# Fitting a helical minibinder to a DUF222 protein

A site that mixes aromatic rings, acidic side chains and a largely nonpolar loop poses a double problem: a binder must cover the greasy surfaces while accommodating the polar groups beside them. Here the site belongs to a DUF222 domain-containing protein from Nocardiopsis, and the design is a 91-residue minibinder. All structures and effects on binding are computed rather than measured.

Target sequence: MTAELAEGLRNWAEGYTADTAAVNLLIEHDVWLRRPDFVNRCVHQVPVSALVDPVRPIAHIDWEKAVKALNRRTFPASSSETGVLRIAASLAEDHPVKLRDALVGMDATTTAAVLTALTTAAGHRDRITLTLAARSRPDWL

Starting binder: MSFMEEIKEFLEEVKEKVEKIEREDNEKNREEIKRVLDKLERLLVKHILKYDDEDVKELFKGLQIAKMEGFKLEMLDIFEEVAERFYEENN

A model of the two together, with the target as the first chain:
């Protein structure tokens, strides 16, 4: 995934906590935005002629098309990868997701990215810190 | 709902919300207008690649400026004027 694409998606999401959460989740996960099949189908760059600042790119994700493609099994993907995209689409545009199914088999790093997105979407990113434990368990969660 | 029907809905909503904020300018009424503008921006970005139309581009640019700097009441008048022009020219 290019730095320009990530910049464009964040620029689109600027000012909208839910969109920012969804975009940052996909950027941090770094799976879907590397896939040409996903990017070509679902990610669109705004033409330069429609930009306020031609050196400030804007890109957006067609979440409805992404979810439809998932429902049709267009993308070969693990259940964890599919779950991440469905959660992102749910955050951005209220597409329904079955959380139990989405979380099955999700590793700790990906889970932390999802939880971070939830804190962002709720407007508490600056107040909530998530840390991965190194296999030792704290007394409470 | 078609793109043109959604533009008409925007025109009706923005007139209502502008009248409301002119009577009482508070955080609640400003948030209502922001939601209307957000809805319009999301609508426009879906259609901007399909329409090579200067009014659509002008609205999208204006909404981006409002997002970066915060909206002002005079911006709402401009958005309404451009949206009305686009609607009339395409119906």
């Amino acid at each position: 995934m290019t730095a320009e694409l990530a910049e464009g998606l964040r620029n689109w999401a600027e000012g909208y906590t839910a969109d920012t959460a969804a975009v940052n989740l996909l950027i941090e996960h770094d799976v879907w935005l590397r896939r040409p099949d996903f990017v070509n189908r679902c990610v669109h760059q705004v033409p330069v002629s429609a930009l306020v600042d031609p050196v400030r790119p804007i890109a957006h994700i067609d979440w409805e098309k992404a979810v439809k493609a998932l429902n049709r099994r267009t993308f070969p993907a693990s259940s964890s990868e599919t779950g991440v995209l469905r959660i992102a689409a749910s955050l951005a545009e209220d597409h329904p997701v079955k959380l139990r199914d989405a979380l099955v088999g999700m590793d700790a790093t990906t889970t932390a990215a999802v939880l971070t997105a939830l804190t962002t979407a709720a407007g508490h990113r600056d107040r909530i810190t998530l840390t991965l434990a190194a296999r030792s368990r704290p007394d409470w969660l | 709902m078609s793109f043109m029907e959604e533009i008409k809905e925007f025109l009706e909503e923005v007139k209502e919300k502008v009248e409301k904020i002119e009577r009482e300018d508070n955080e609640k009424n400003r948030e209502e207008i922001k939601r209307v503008l957000d809805k319009l921006e999301r609508l426009l970005v879906k259609h901007i690649l399909k329409y090579d139309d200067e009014d659509v581009k002008e609205l999208f640019k204006g909404l981006q400026i409002a997002k970066m700097e915060g909206f002002k009441l005079e911006m709402l008048d401009i958005f309404e004027e451009v949206a009305e022009r686009f609607y009339e020219e395409n119906n």

At the outset, binder helix 2 lies across target W12, Y16 and H60, while helix 3 meets the target loop around V52 and also reaches W12 and Y16. Each step makes substitutions in the parent, the best design so far.

## Step 1: E41M + R42E

Once E41M + R42E is introduced, predicted binding becomes much weaker. In the parent, both residues rest against target W12, and R42 forms a salt bridge with target D19. The variant has no reliable pose. Charge reversal near D19 is a plausible cause, though the two substitutions cannot be separated.

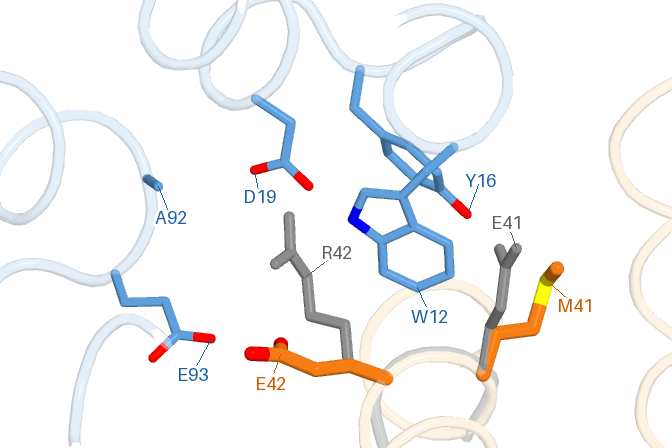
R42E and E41M overlaid on the parent's pose near target W12, D19 and E93, with old side chains gray, new ones orange and target residues blue. Here and below, any dashes link polar atoms that lie close in one sampled model; the text follows the consensus of the predictions, so the two can differ.

## Step 2: K34E + Q64A

The K34E + Q64A variant is expected to bind far less tightly than the parent. Binder K34 only grazes target G15 and Y16, while Q64 lies against target V52. Lost packing or added negative charge could be responsible, but the variant cannot be placed with confidence.

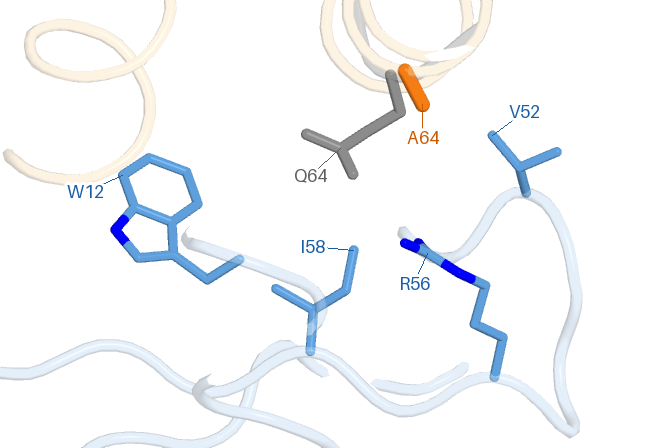
Q64A overlaid on the parent's pose near target V52, R56 and I58.

## Step 3: K67F

The predicted effect of K67F on binding is strongly detrimental. Binder K67 donates a hydrogen bond to the backbone of target W12 and leans on target Y16. Phenylalanine is bulkier and has no side-chain donor, which may explain why no dependable complex emerges.

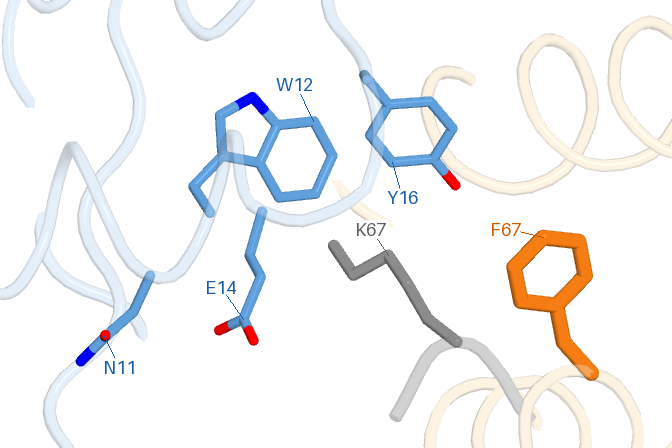
K67F overlaid on the parent's pose near target W12, E14 and Y16.

## Step 4: R42W + K57H

Applied to this binder, R42W + K57H is predicted to be very harmful to binding. It removes the arginine that pairs with target D19 and the lysine that hydrogen-bonds to target S49. The resulting pose is uncertain, perhaps because rigid rings cannot stand in for these long, charged side chains.

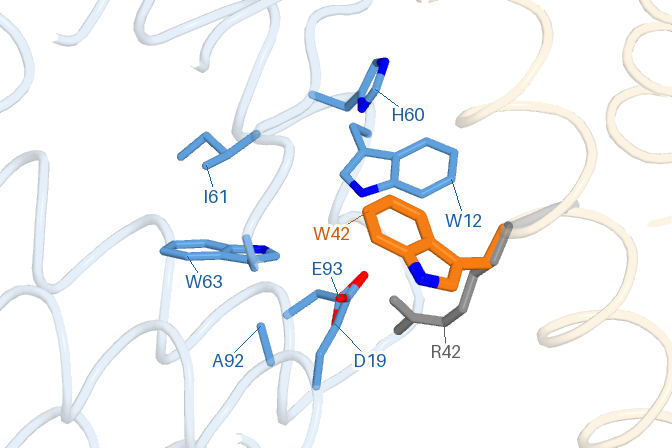
R42W overlaid on the parent's pose near target W12, D19 and E93.

## Step 5: D38E + R42K

Carrying D38E + R42K, the binder far outperforms the parent in predicted binding. K42 keeps the contact with target W12 but pairs with target E93 instead of D19. E38 still touches target Y16, although its charge lies close to D19. Binder F71 gains contact with Y16 as F60 leaves W12. The new salt bridge and ring packing may both help, and both substitutions are carried forward.

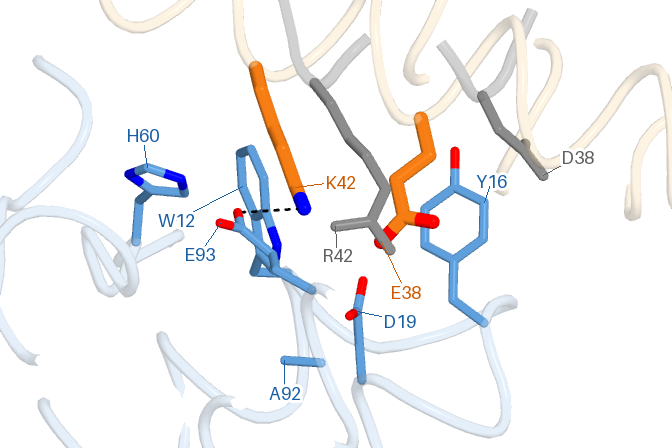
R42K and D38E with target W12, Y16, D19 and E93.

## Step 6: F71V

The binder bearing F71V is predicted to engage the target less tightly than the parent does. F71, in a binder loop, lies against target Y16, whereas valine makes no lasting contact and is probably too short. A new salt bridge from binder R35 to target D19 apparently fails to compensate.

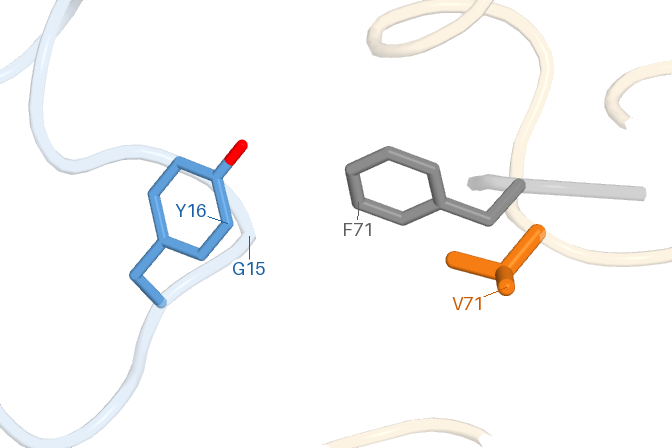
F71V with target G15 and Y16.

## Step 7: K42G + K67L

With K42G + K67L in place, modelled binding becomes much weaker. The parent's lysines supply a salt bridge to target E93 and a hydrogen bond to the backbone of target W12. Neither new side chain can do the same, and glycine may also loosen helix 2. The variant finds no convincing pose.

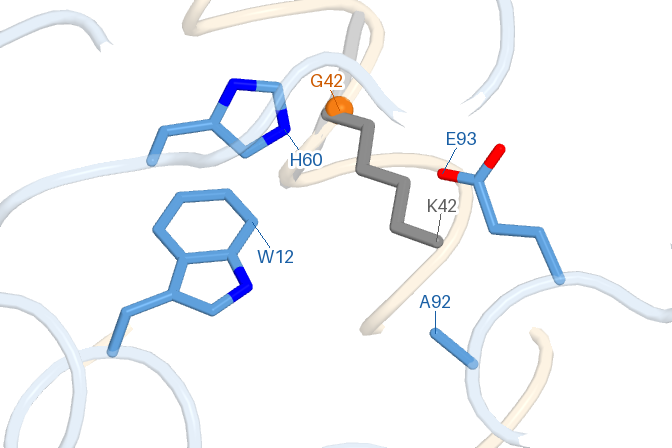
K42G overlaid on the parent's pose near target W12, H60 and E93.

## Step 8: K61I + F71A

The K61I + F71A variant is predicted to bind much less tightly than the parent. Binder K61 hydrogen-bonds to the backbone of target S49 and runs along A50, L51 and V52. Isoleucine cannot make that bond, and alanine lacks the ring that meets target Y16. Either loss could underlie the variant's uncertain placement.

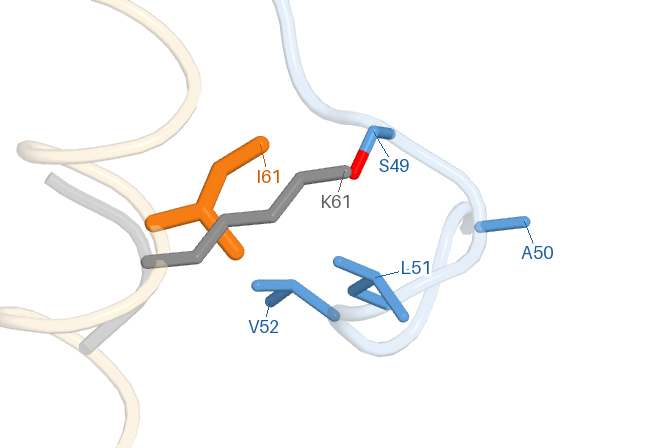
K61I with target S49, A50, L51 and V52.

## Step 9: K57S + Q64F

The computed effect of K57S + Q64F on binding is severely unfavorable. In the parent, K57 hydrogen-bonds to target S49, while Q64 only brushes target V52 and I58. Serine may be too short or phenylalanine too large, but there is no trustworthy pose to settle the matter.

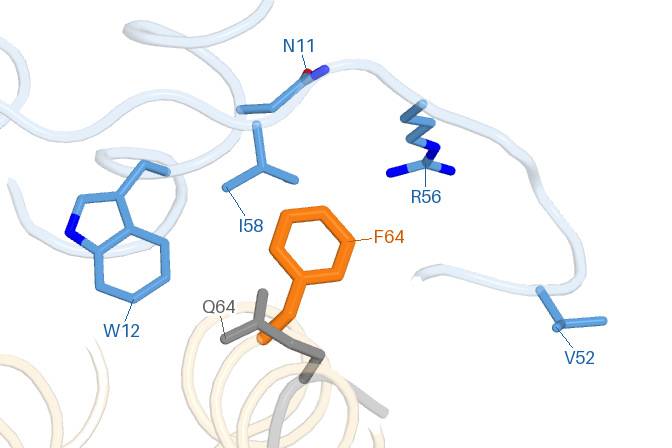
Q64F with target W12, V52, R56 and I58.

## Step 10: E38L + K57L

In this parent, E38L + K57L is predicted to be detrimental to binding. L38 touches target W12, Y16 and D19, while L57 keeps target A50 but loses the hydrogen bond to S49. Binder E41 loses its hydrogen bond to target Y16, and F71 also leaves that ring. These losses seem to outweigh the relief of charge repulsion and new hydrogen bonds from binder Q64 to the target backbone.

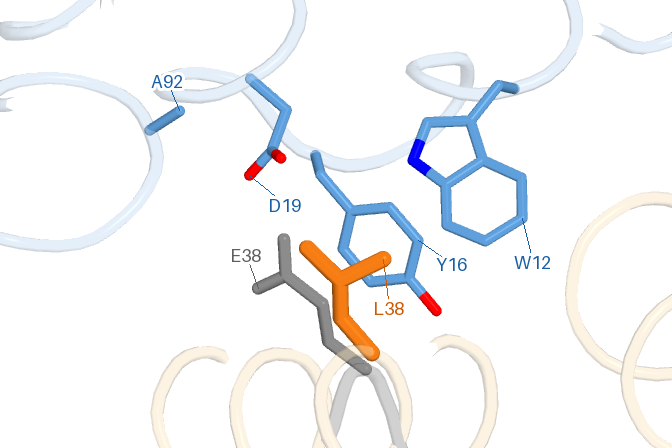
E38L with target W12, Y16 and D19.

## Step 11: E38D

With E38D, the binder underperforms the parent in predicted binding. The shorter acid still touches target Y16 and remains near the like charge of target D19. Binder E41 loses its hydrogen bond to Y16, F71 leaves that ring, and K42 no longer packs against target E93. This reversion suggests that glutamate contributes to the gain in step 5.

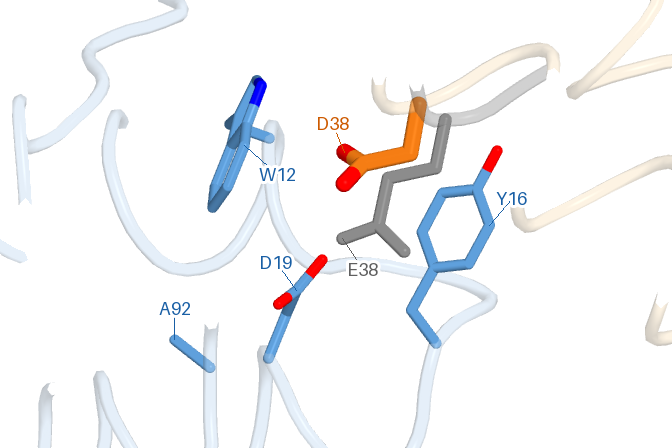
E38D with target W12, Y16 and D19.

## Step 12: E38N

The binder bearing E38N is predicted to engage the target far more tightly than the parent does. N38 stays against target Y16 and hydrogen-bonds to target D19, while binder F60 gains contact with target I58. The neutral amide probably helps by turning a repulsion between acids into an attraction. N38 is carried forward with K42, which now pairs with both target D19 and E93.

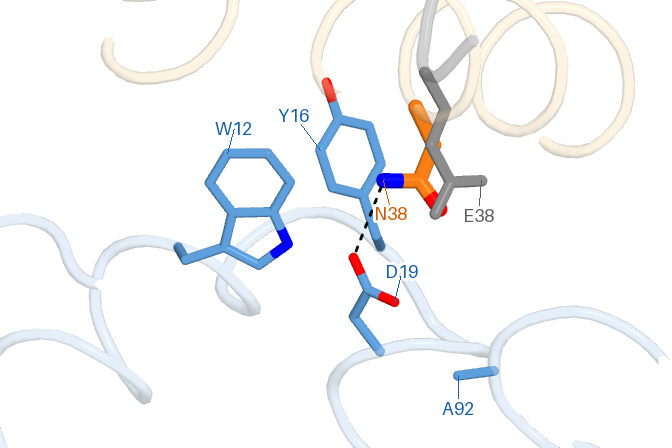
E38N with target W12, Y16 and D19.

## Step 13: E31Q + E41M

Once E31Q + E41M is introduced, predicted binding weakens sharply. Binder position 31 loses its hydrogen bond to target T17, and position 41 trades its hydrogen bond and packing with target Y16 for contact with W12. Binder F71 also leaves Y16. Despite new contacts elsewhere, a looser hold on this region is a likely cause.

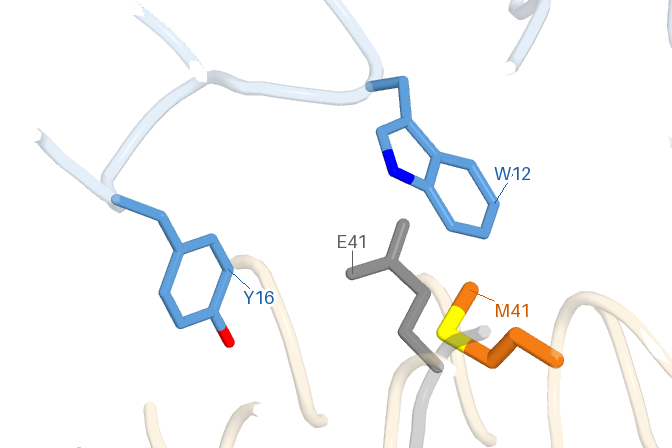
E41M with target W12 and Y16.

## Step 14: E31W + K42R

The E31W + K42R variant is expected to bind far less tightly than the parent. W31 gives up the hydrogen bond to target T17 and meets D94. R42 retains target E93 but exchanges W12 and D19 for D62. Binder N38 loses its packing on target Y16 and E41 its hydrogen bond there, suggesting that helix 2 shifts to a poorer position.

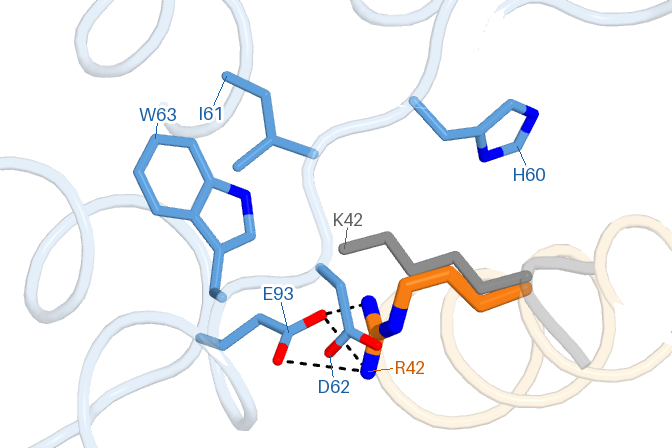
K42R near target H60, D62 and E93, with the parent overlaid on the variant's pose.

## Step 15: Q64S + K67E

The predicted effect of Q64S + K67E on binding is strongly detrimental. Serine shortens a side chain that rests on target I58, and glutamate cannot donate lysine's hydrogen bond to the backbone of target W12. As with the other replacements of binder K67, no reliable complex results, although Q64S may contribute.

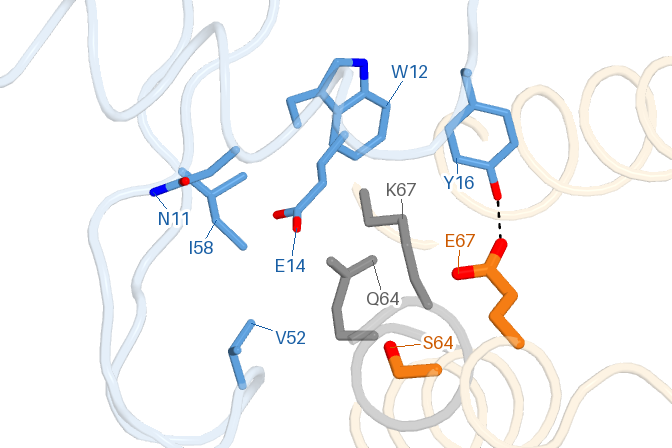
K67E and Q64S with target W12, E14, Y16 and I58.

## Step 16: V45D

Applied to this binder, V45D is predicted to be highly damaging to binding. Binder V45 nestles against target V46 and H60, whereas the variant has no well-defined pose. The likely reason is the cost of stripping water from a carboxylate at a spot suited to nonpolar packing.

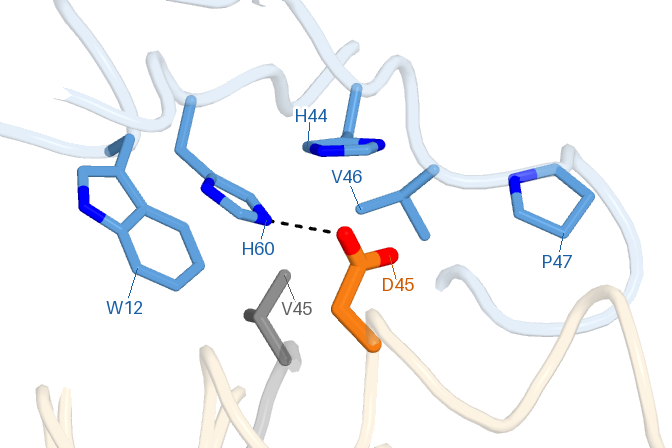
V45D with target W12, V46 and H60.

## Step 17: E27F

Carrying E27F, the binder roughly matches the parent in predicted binding. Binder E27 has no persistent target contact, and phenylalanine merely skims target A122 and G123. The backbone of binder L37 gains a hydrogen bond to target Y16 without evident benefit. Position 27 appears peripheral, and the substitution is not kept.

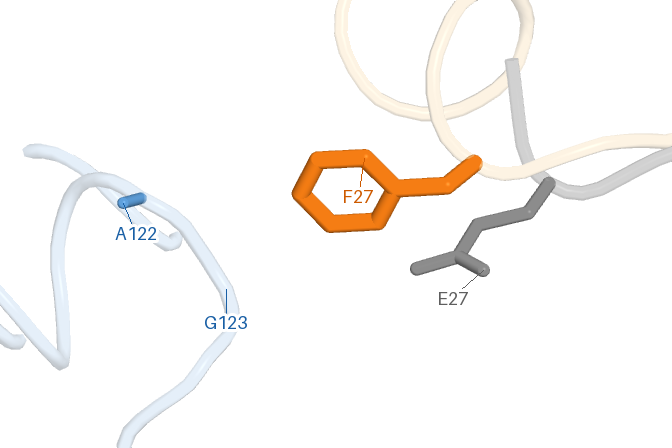
E27F with target A122 and G123.

## Step 18: K34Y

The binder bearing K34Y is predicted to engage the target far less tightly than the parent does. Both side chains only graze target Y16, so the local contacts do not explain the result. A wider rearrangement may be involved: despite gains elsewhere, binder V45, F60 and F71 lose contact with target V46, I58 and Y16, respectively.

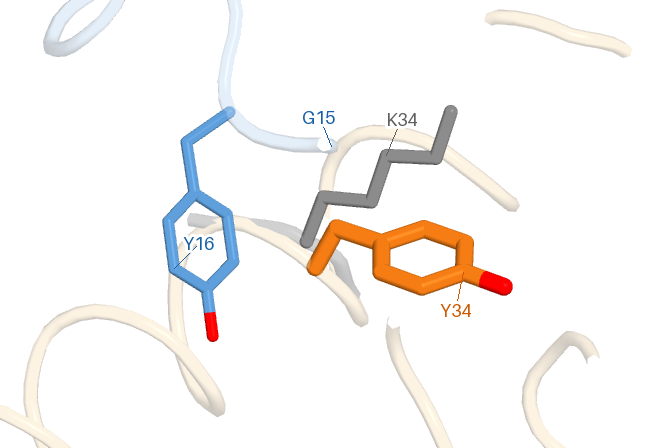
K34Y with target G15 and Y16.

## Step 19: K42I

Once K42I is introduced, predicted binding becomes weaker. Isoleucine touches target H60 but gives up lysine's packing on target W12 and its salt bridges with D19 and E93. Binder E41 gains a hydrogen bond to W12 and binder K46 pairs with target D62, apparently without making up for the missing charge.

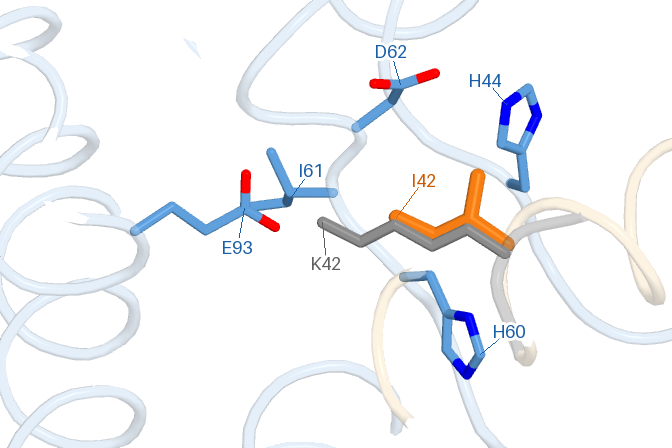
K42I near target H60, D62 and E93, with the parent overlaid on the variant's pose.

## The resulting design

The best design comes from step 12 and differs from the start by D38N + R42K. It is predicted to bind far better than the starting binder, with a confidently modelled interface.

Final binder: MSFMEEIKEFLEEVKEKVEKIEREDNEKNREEIKRVLNKLEKLLVKHILKYDDEDVKELFKGLQIAKMEGFKLEMLDIFEEVAERFYEENN

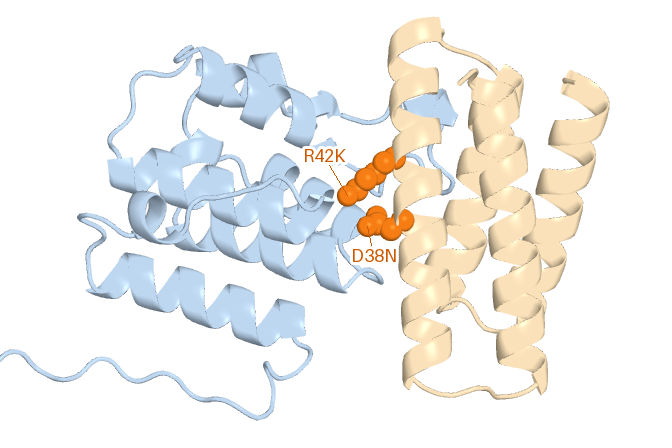
The final complex, with the target pale blue, the binder pale orange and the side chains changed by D38N + R42K as orange spheres.

## What this target wants from a binder

Opposite target D19 and E93, the predictions favor a neutral hydrogen-bond donor at binder position 38 and a flexible cation at 42, here asparagine and lysine. Around target W12 and Y16, they favor lysine at binder position 67 to reach the backbone and an aromatic ring at 71. Binder position 45 suits a small nonpolar side chain against target V46 and H60.

The predictions also support keeping the hydrogen bonds from binder E31 and E41 to target T17 and Y16, and from binder K57 and K61 to target S49, along with glutamine at binder position 64. This evidence is less direct, because these positions change only in pairs.

The binder features they disfavor are an acid at 38 or 45, loss of the charge at 42 or the donor at 67, a small residue at 71, and tyrosine at 34. New contacts elsewhere repeatedly fail to offset a loosened hold on target Y16, so each substitution is best judged across the whole modelled interface.